# Reading a nanobody interface on Diphthamide biosynthesis protein 3

The target is Diphthamide biosynthesis protein 3 from Metakinetoplastina, shown here as a sequence that may be one domain of the protein. It belongs to the pathway that builds diphthamide, a modified histidine on elongation factor 2.

Target: MYEYEEVELDELTYDAENQRLQYPCPCGDLFEMLLDDLLNGKDIAQCPTCSLTVKVLYTSDARLAFLAKHNIAGTPIEAATEVIAA

The binder is a nanobody of 124 residues, and residues are numbered sequentially along each chain, not by an antibody scheme.

Starting nanobody: QVQLVESGGGSVQAGGSLRLSCAASGSISDFLLVAWFRQAPGKGREGVAVIFLQTYYADAVKGRFTISQDNAKNTLYLQMNSLKPEDTAMYYCAASDSFSLRLERFSERQYKYWGQGTQVTVSS

Co-folded model of the target and the binder:
């Protein structure tokens, strides 16, 4: 796998419907990273079509800012009725 | 490797106050979540207070306890006021650099790192 670029977290777009982060790939597809992977400290987004990757650069403060910007409150699956997002 | 060490526990009369401290070996600002839990004798460990984007408190301690952190001192605090005998428990500091969307913020399984605990005893 080849690293195409290093990008800051705030340069990625968020697909809330599929809970994934995306960045344009030169092959015409999108580099993708699951939100769950970001929250578990992963920093590689992969293109599903080609062998390119991007390294996603962030601090813990950047991850917290990302969660706040996209109103991601962390809803428990079993108790999905109560999550309070501001 | 992260180590958490609690201090500030002790015995106090009901209505009194204590401040717990939790010193971290790594940078506390690197965590997504920091929290205090407690375990009373013969009971499961329960969440007391959490910092995750904002502060969250168990209903039993709202208005009496305040969680805070001082990144410069690399320390998490729990200010406990108006203490009651039912607050008697071993208090644990907890932290995580990850967050599971499937778990509640007060779930034990949400936290990777734990201290050894500090005892708080409130006599009537």
């Amino acid at each position: 796998m080849y690293e195409y670029e290093e990008v800051e977290l705030d340069e990625l777009t968020y697909d809330a419907e599929n809970q994934r982060l995306q960045y344009p790939c030169p092959c015409g597809d999108l580099f993708e990273m699951l939100l769950d992977d970001l929250l578990n400290g992963k920093d590689i987004a992969q293109c599903p079509t080609c062998s390119l990757t991007v390294k996603v650069l962030y601090t813990s403060d950047a991850r917290l800012a990302f969660l706040a910007k996209h109103n991601i409150a962390g809803t428990p699956i079993e108790a999905a009725t109560e999550v309070i997002a501001a | 490797q992260v180590q958490l060490v609690e201090s500030g526990g002790g015995s106090v009369q009901a209505g009194g106050s204590l401040r717990l401290s939790c010193a971290a070996s790594g940078s506390i600002s690197d965590f997504l979540l920091v929290a205090w839990f407690r375990q009373a004798p013969g009971k499961g460990r329960e969440g007391v207070a959490v910092i995750f984007l904002q502060t969250y408190y168990a209903d039993a301690v709202k208005g009496r306890f305040t969680i805070s952190q001082d990144n410069a001192k690399n320390t998490l605090y729990l200010q406990m006021n108006s203490l009651k005998p039912e607050d008697t428990a071993m208090y644990y500091c907890a932290a995580s650099d990850s967050f599971s969307l499937r778990l509640e913020r007060f779930s034990e399984r949400q936290y990777k790192y734990w201290g050894q605990g500090t005892q708080v005893t409130v006599s009537s």

The site combines two helical stretches, Leu35 to Asn40 and Ser60 to Ala68, with a loop from Ile72 to Ala79 and Gln19 on a strand. It is largely greasy, with leucines on the helices and Ile72 and Ile77 in the loop, but charges sit among them: Asp36, Asp61 and Glu78 are negative, Arg63 positive.

Structures and binding outcomes here are all computed by a structure prediction model, not measured. The starting design has no trustworthy modelled pose, so its contacts cannot be listed. Each step changes two residues of the current lead.

## Step 1: Leu32→Phe and Phe99→Tyr

Leu32 lies in CDR1 and Phe99 in CDR3. The first mutation swaps a branched greasy side chain for a flat ring; the second adds a hydroxyl to a ring. What the old residues touch is unknown.

The pair is a poorer predicted binder, so the starting design remains the current lead. The new pose is not reliable either, and the contacts offer no explanation.

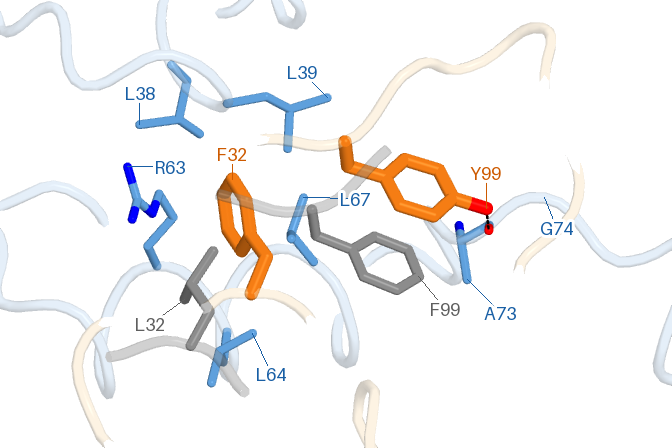
Leu32→Phe and Phe99→Tyr in close-up, old side chains gray, new ones orange, and target residues including Leu39, Arg63 and Leu64 blue. Dashes in these pictures mark polar contacts in a single prediction; the text goes by what most predictions agree on, which may be fewer bonds.

## Step 2: Asp97→Ser and Phe99→Asp

Both mutations are in CDR3. Asp97 gives up its negative charge for a small polar group, while Phe99 trades an aromatic ring for a charge. Neither old residue has a dependable contact to report.

Predicted binding is weaker, and neither mutation is kept. Again no pose can be trusted. Losing the greasy ring at 99 may hurt on a site this rich in leucine, though the pairing leaves that unproven.

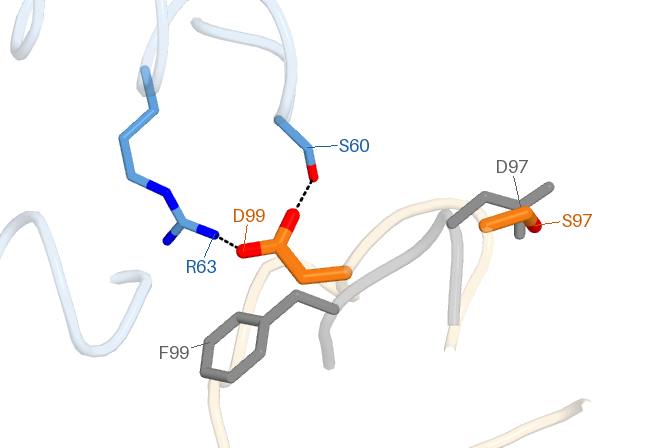
Phe99→Asp and Asp97→Ser, with the old binder laid onto the new pose, near the target's Ser60 and Arg63.

## Step 3: Phe99→Tyr and Leu101→Ile

Tyrosine returns at 99, now beside a subtle change at CDR3 residue 101: isoleucine is as greasy as leucine but branches closer to the backbone. The old contacts remain unknown.

The modelled interaction gets weaker, and the starting design stays in the lead. With no reliable pose, nothing in the contacts separates the two mutations.

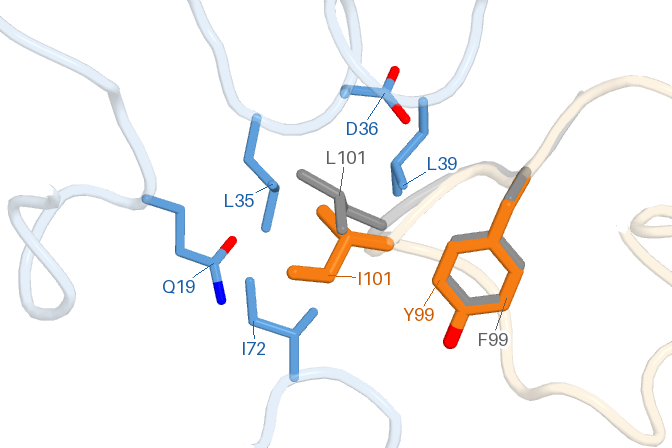
Leu101→Ile and Phe99→Tyr, with the old binder laid onto the new pose, near the target's Gln19, Leu35, Asp36, Leu39 and Ile72.

## Step 4: Phe31→Tyr and Phe99→Lys

Phe31, in CDR1, gains a hydroxyl. Phe99 becomes a long, positively charged lysine. The current lead still gives no firm contacts for either position.

This pair is predicted to diminish binding and is dropped. The model finds no convincing pose; as with aspartate at 99, the lost aromatic ring is a possible cause.

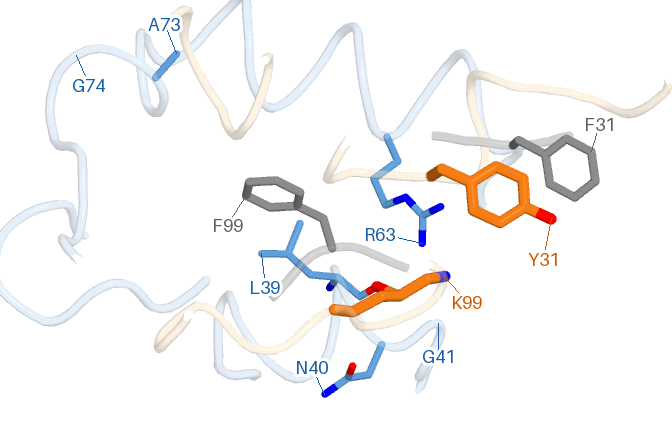
Phe99→Lys and Phe31→Tyr near the target's Leu39, Asn40, Arg63, Ala73 and Gly74.

## Step 5: Ser98→Val and Leu101→Ala

In CDR3, Ser98 turns from polar to greasy, and Leu101 is cut back to a single methyl group. Their earlier contacts cannot be read.

The result is a poorer predicted binder, and the current lead is unchanged. Alanine at 101 has less surface to offer than leucine, which may matter, but no trustworthy pose confirms it.

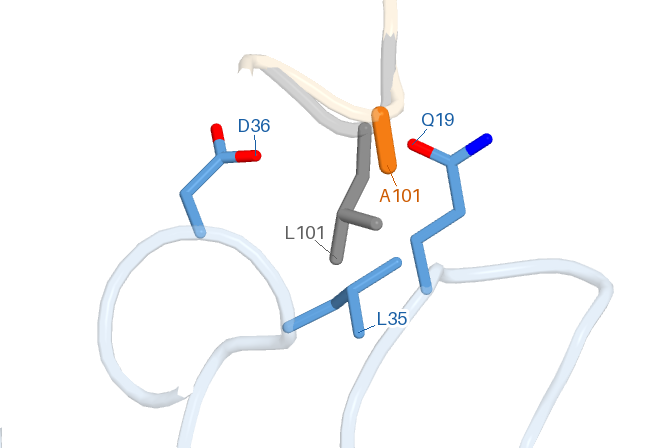
Leu101→Ala, with the old binder laid onto the new pose, near the target's Gln19, Leu35 and Asp36.

## Step 6: Asp30→Thr and Leu101→His

Asp30, in CDR1, loses its negative charge to a neutral threonine. At 101, leucine gives way to histidine, a more polar ring. Neither starting residue has a reliable partner on the target.

The change is predicted to destabilize the complex, so both mutations are set aside. The contacts remain unresolved and do not say why.

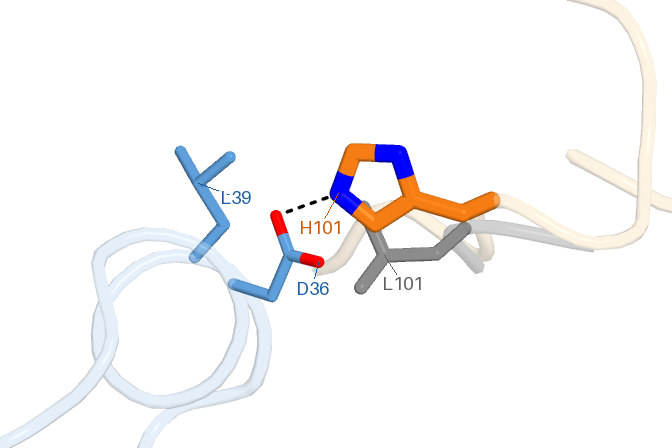
Leu101→His, with the old binder laid onto the new pose, near the target's Asp36 and Leu39.

## Step 7: Phe99→Tyr and Leu101→Arg

Tyrosine is placed at 99 once more, this time with arginine at 101, a long side chain carrying a positive charge. The old residues still have no readable contacts.

Predicted binding is stronger, and both mutations carry forward. The pose is now readable. Tyr99 lies against the target's Leu39 and shares a backbone-to-backbone hydrogen bond with it. Arg101 forms a salt bridge with Asp36, hydrogen-bonds to Gln19 and rests against Leu35 and Leu39. Step 3 had the same tyrosine with isoleucine at 101 and did worse, which points to arginine, probably through its charge.

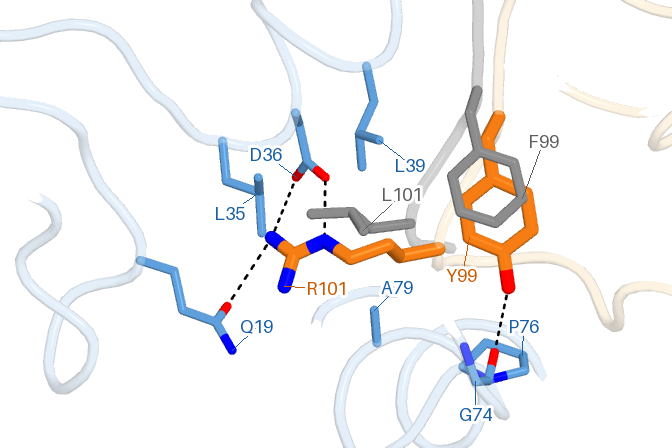
Leu101→Arg and Phe99→Tyr near the target's Gln19, Leu35, Asp36, Leu39 and Gly74.

## Step 8: Arg102→His and Arg105→Leu

Both mutations replace CDR3 arginines of the current lead. Arg102 has no lasting contact with the target, and Arg105 only grazes Thr75 and Pro76.

Predicted binding is much weaker, and the step 7 design stays in place. The dependable pose disappears. Contacts this slight in the lead do not account for so large a loss.

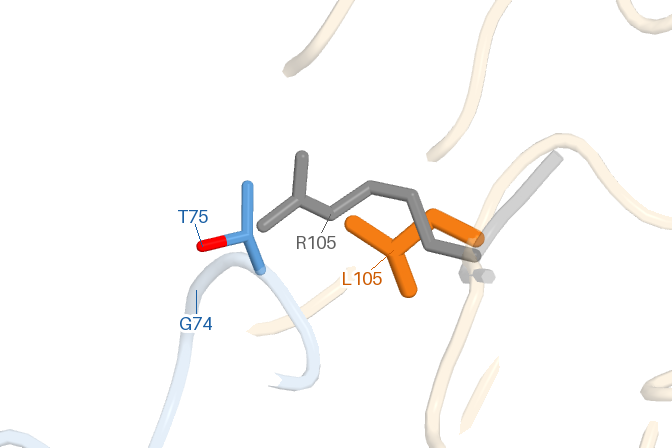
Arg105→Leu laid onto the earlier design's pose, near the target's Gly74 and Thr75.

## Step 9: Arg101→Leu and Leu103→Tyr

Arg101 goes back to leucine, putting its salt bridge with Asp36 and its hydrogen bond to Gln19 at stake. Leu103, with no steady target contact, becomes a larger aromatic residue.

The modelled interaction gets far weaker, and neither mutation is kept. No confident contacts remain. Leucine cannot replace arginine's charge next to Asp36, a likely part of the loss, although Tyr103 may contribute.

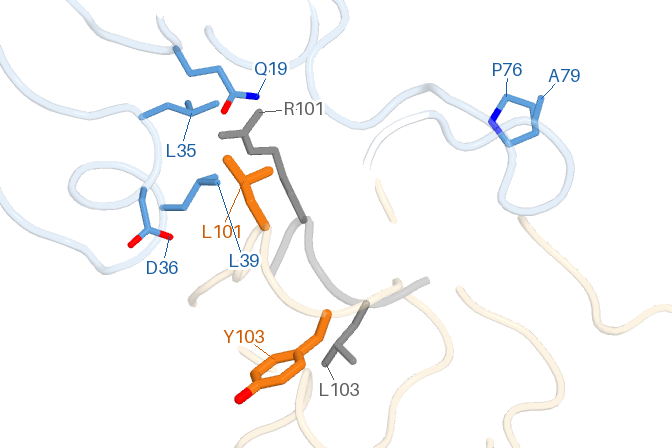
Arg101→Leu and Leu103→Tyr near the target's Gln19, Leu35, Asp36 and Leu39.

## Step 10: Tyr56→Val and Asp97→Gln

Tyr56, in CDR2, lightly brushes Ala73 and Gly74; valine removes its ring. Asp97 makes a hydrogen bond to Arg63 through its backbone, and glutamine removes its negative charge.

The pair is predicted to destabilize the complex strongly, and the lead does not move. The pose is lost. A negative charge near Arg63 may be helpful, which would also fit the poorer result with serine at 97, but both tests include a second mutation.

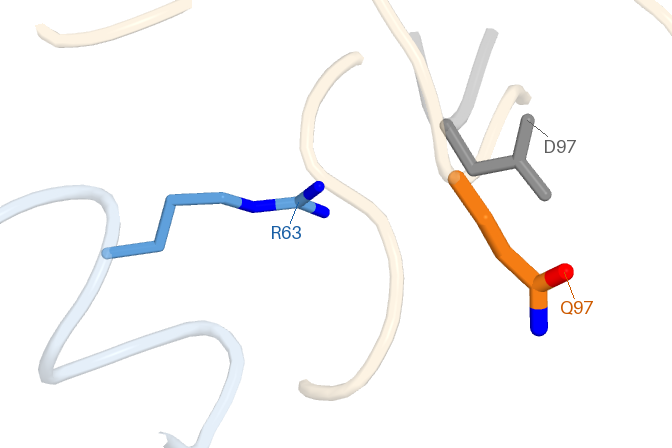
Asp97→Gln near the target's Arg63.

## Step 11: Asp30→Glu and Tyr99→Thr

Asp30, which just reaches Ser60, is lengthened by one carbon with its charge intact. Tyr99, resting on Leu39 and bonded to it backbone to backbone, becomes a small threonine.

This is a far poorer predicted binder, and Asp30 and Tyr99 both stay. No reliable contacts survive. Threonine lacks the ring that covers Leu39, the likelier weakness of the two.

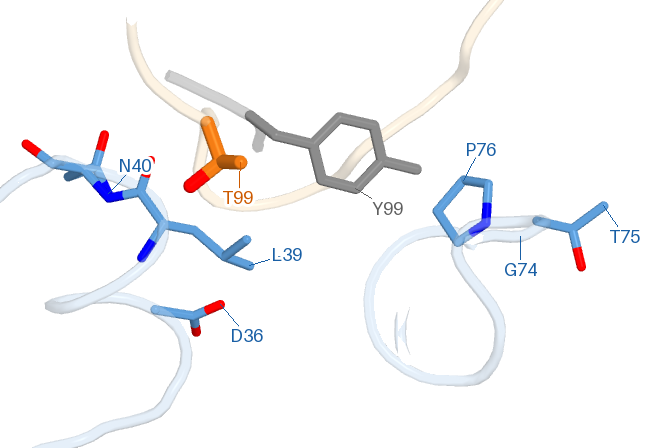
Tyr99→Thr laid onto the earlier design's pose, near the target's Asp36, Leu39, Asn40, Gly74 and Thr75.

## Step 12: Arg101→Leu and Arg105→Thr

Leucine is tried again at 101, where arginine pairs with Asp36 and hydrogen-bonds to Gln19. Arg105, at the edge of Thr75 and Pro76, becomes a short polar threonine.

Predicted binding is weaker, and the lead keeps both arginines. The pose is again unreliable. Removing the positive charge opposite Asp36 offers a plausible reason, with threonine's share unknown.

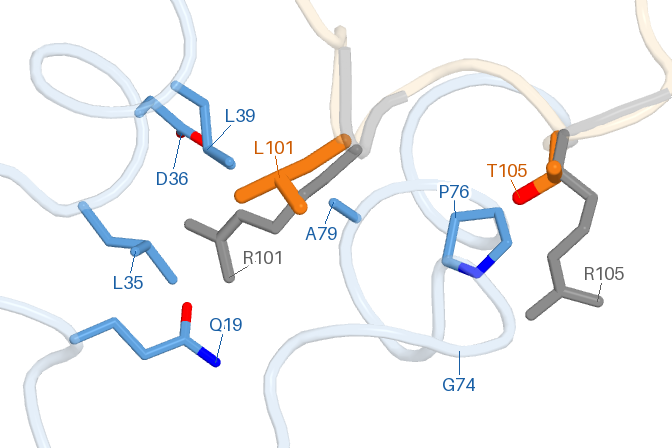
Arg101→Leu and Arg105→Thr laid onto the earlier design's pose, near the target's Gln19, Asp36, Leu39, Gly74 and Pro76.

## Step 13: Arg105→Ile and Phe106→Gly

Arg105 still has only its faint contact with Thr75 and Pro76, and Phe106 has no steady contact. The mutations put a greasy branched residue at 105 and remove the side chain at 106.

Together they are predicted to boost binding greatly, and both carry forward. The pose shifts: Ile105 gains a backbone hydrogen bond to Thr75, and Gly106 comes near Ile77. In CDR2, Phe52 now rests on Gly74, Leu53 trades Ala73 for Ile72, and Tyr56's side chain hydrogen-bonds to Gly74's backbone. Glycine's small size may let the loop settle closer. Greasiness at 105 is not enough by itself to explain the gain, since leucine there accompanied a loss in step 8.

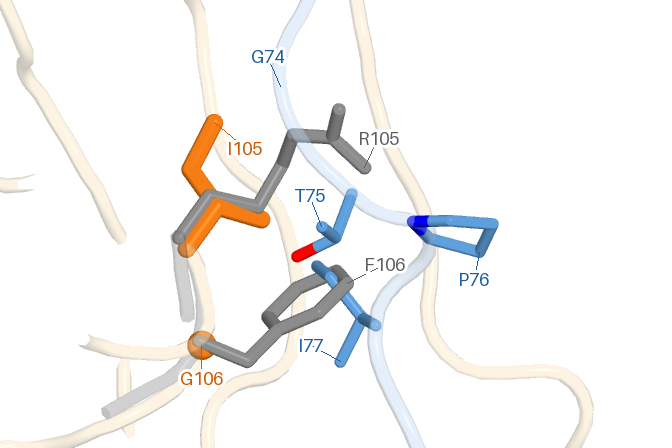
Arg105→Ile and Phe106→Gly, with the old binder laid onto the new pose, near the target's Gly74, Thr75, Pro76 and Ile77.

## Step 14: Arg101→Leu and Glu104→Gly

Arg101 retains its salt bridge with Asp36, its hydrogen bond to Gln19 and its greasy contacts. Glu104 sits loosely by Thr75 and Glu78. Leucine and glycine take their places.

Predicted binding is much weaker, so the step 13 design remains the lead. Leu101 still covers Leu35 and Leu39 but has neither polar link, suggesting that greasy contact alone is insufficient here. Gly104 lies loosely near Thr75, Ala80 and Thr81. Phe52 gains Leu64 and Leu67 but leaves Ala73, and Leu53 loses Ala68 and Ile72.

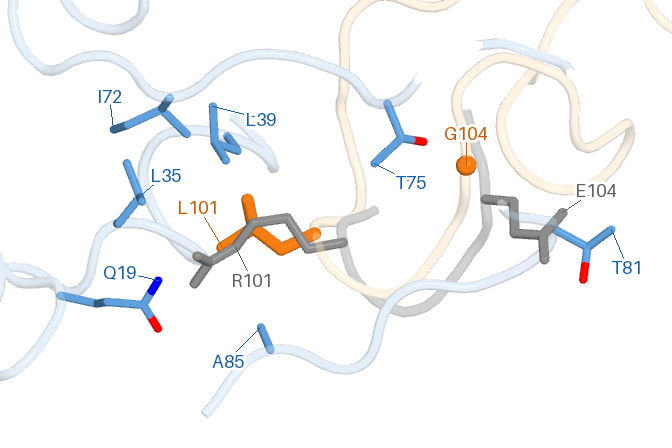
Arg101→Leu and Glu104→Gly near the target's Gln19, Leu35, Leu39, Thr75 and Thr81.

## Step 15: Phe52→His and Tyr56→Phe

Both mutations are in CDR2. Phe52 rests on Ala73 and Gly74. Tyr56 covers Gly74, Thr75 and Ile77, and its side chain hydrogen-bonds to Gly74's backbone. Histidine makes 52 more polar; phenylalanine keeps the ring at 56 but drops the hydroxyl.

The modelled interaction gets far weaker, and both original residues stay. The reliable pose is gone. Phe56 cannot make the side-chain hydrogen bond, and His52 is less suited to a greasy surface; either could matter.

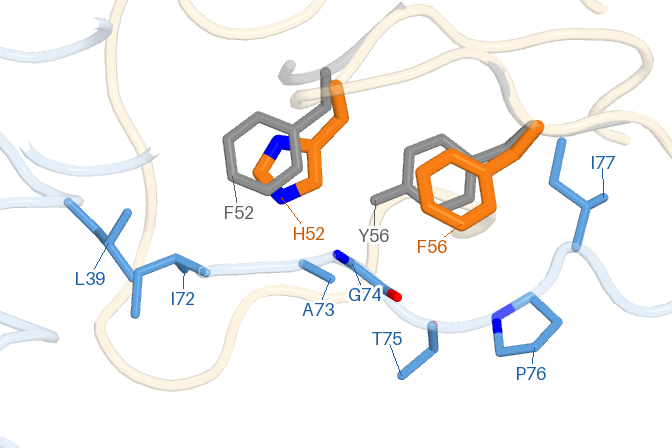
Tyr56→Phe and Phe52→His laid onto the earlier design's pose, near the target's Leu39, Ile72, Ala73, Gly74 and Ile77.

## Step 16: Glu104→Ala and Gln110→Asn

Glu104 has a loose contact with Thr75 and Glu78. Gln110, further along CDR3, has no steady contact. Alanine removes a charge, and asparagine shortens a polar side chain.

The pair is a better predicted binder and carries forward. Ala104 now rests against Glu78 and Ala79, while Asn110 still touches nothing steadily. Removing a negative charge beside Glu78 probably eases repulsion. Phe52 gains Leu39 and Leu67, though Leu32 and Leu53 leave Leu64, Tyr56 leaves Thr75, and Asp30 ends up close to the like-charged Asp61.

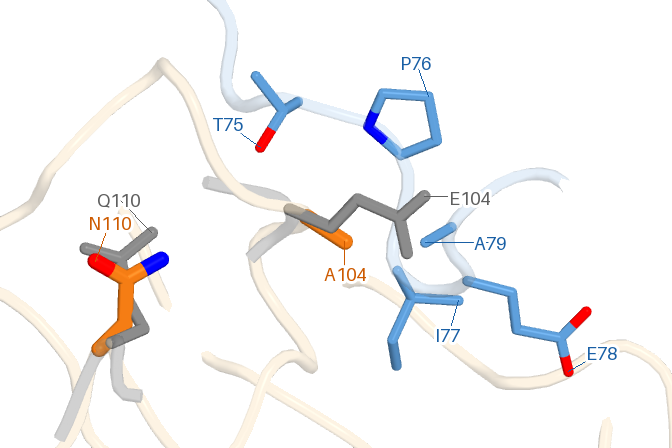
Glu104→Ala and Gln110→Asn near the target's Thr75, Pro76, Ile77, Glu78 and Ala79.

## The resulting design

The step 16 design is the best of the series, with far stronger predicted binding than the start. It carries Phe99→Tyr, Leu101→Arg, Glu104→Ala, Arg105→Ile, Phe106→Gly and Gln110→Asn.

Final nanobody: QVQLVESGGGSVQAGGSLRLSCAASGSISDFLLVAWFRQAPGKGREGVAVIFLQTYYADAVKGRFTISQDNAKNTLYLQMNSLKPEDTAMYYCAASDSYSRRLAIGSERNYKYWGQGTQVTVSS

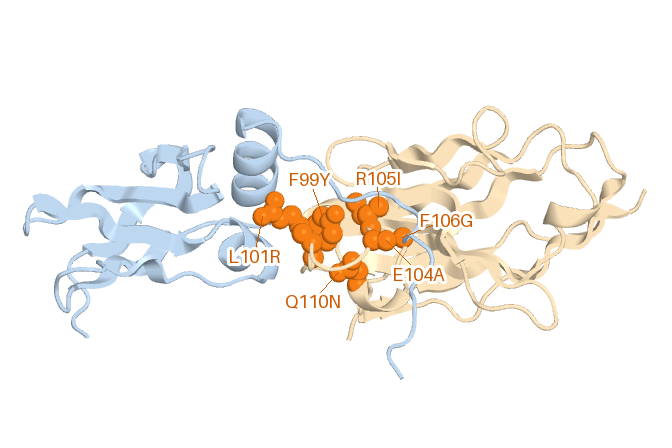
The whole final complex, target pale blue and binder pale orange, with the side chains that differ from the start as orange spheres.

## What this target wants from a binder

The predictions favor a positive, long side chain at binder position 101, where arginine reaches the target's Asp36 and Gln19 while covering Leu35 and Leu39. Isoleucine, alanine, histidine and a return to leucine all appear in weaker pairs. At 99 they favor tyrosine; aspartate, lysine and threonine all accompany losses, but tyrosine did not help without Arg101.

Against the target's loop, the favored pattern is isoleucine at 105 with glycine at 106, tested only together. Backbone hydrogen bonds from 105 and 106 to Thr75, Pro76 and Ile77 line this stretch. At 104, a small neutral alanine looks better than a negative charge near Glu78, though it arrived with Asn110.

In CDR2, keep Phe52 for the greasy patch of Leu39, Leu67 and Ile72, and Tyr56 for both its ring and its hydroxyl. Keeping Asp97 near Arg63 is sensible, as both neutral replacements came with losses. Asp30 is an open question: it sits near Asp61, yet both pairs that changed it did worse.

What to avoid, on these predictions, is giving up the charge at 101, the ring at 99 or the polar reach of Tyr56. Most of these mutations were tested in pairs, so single changes would be the clearest next test.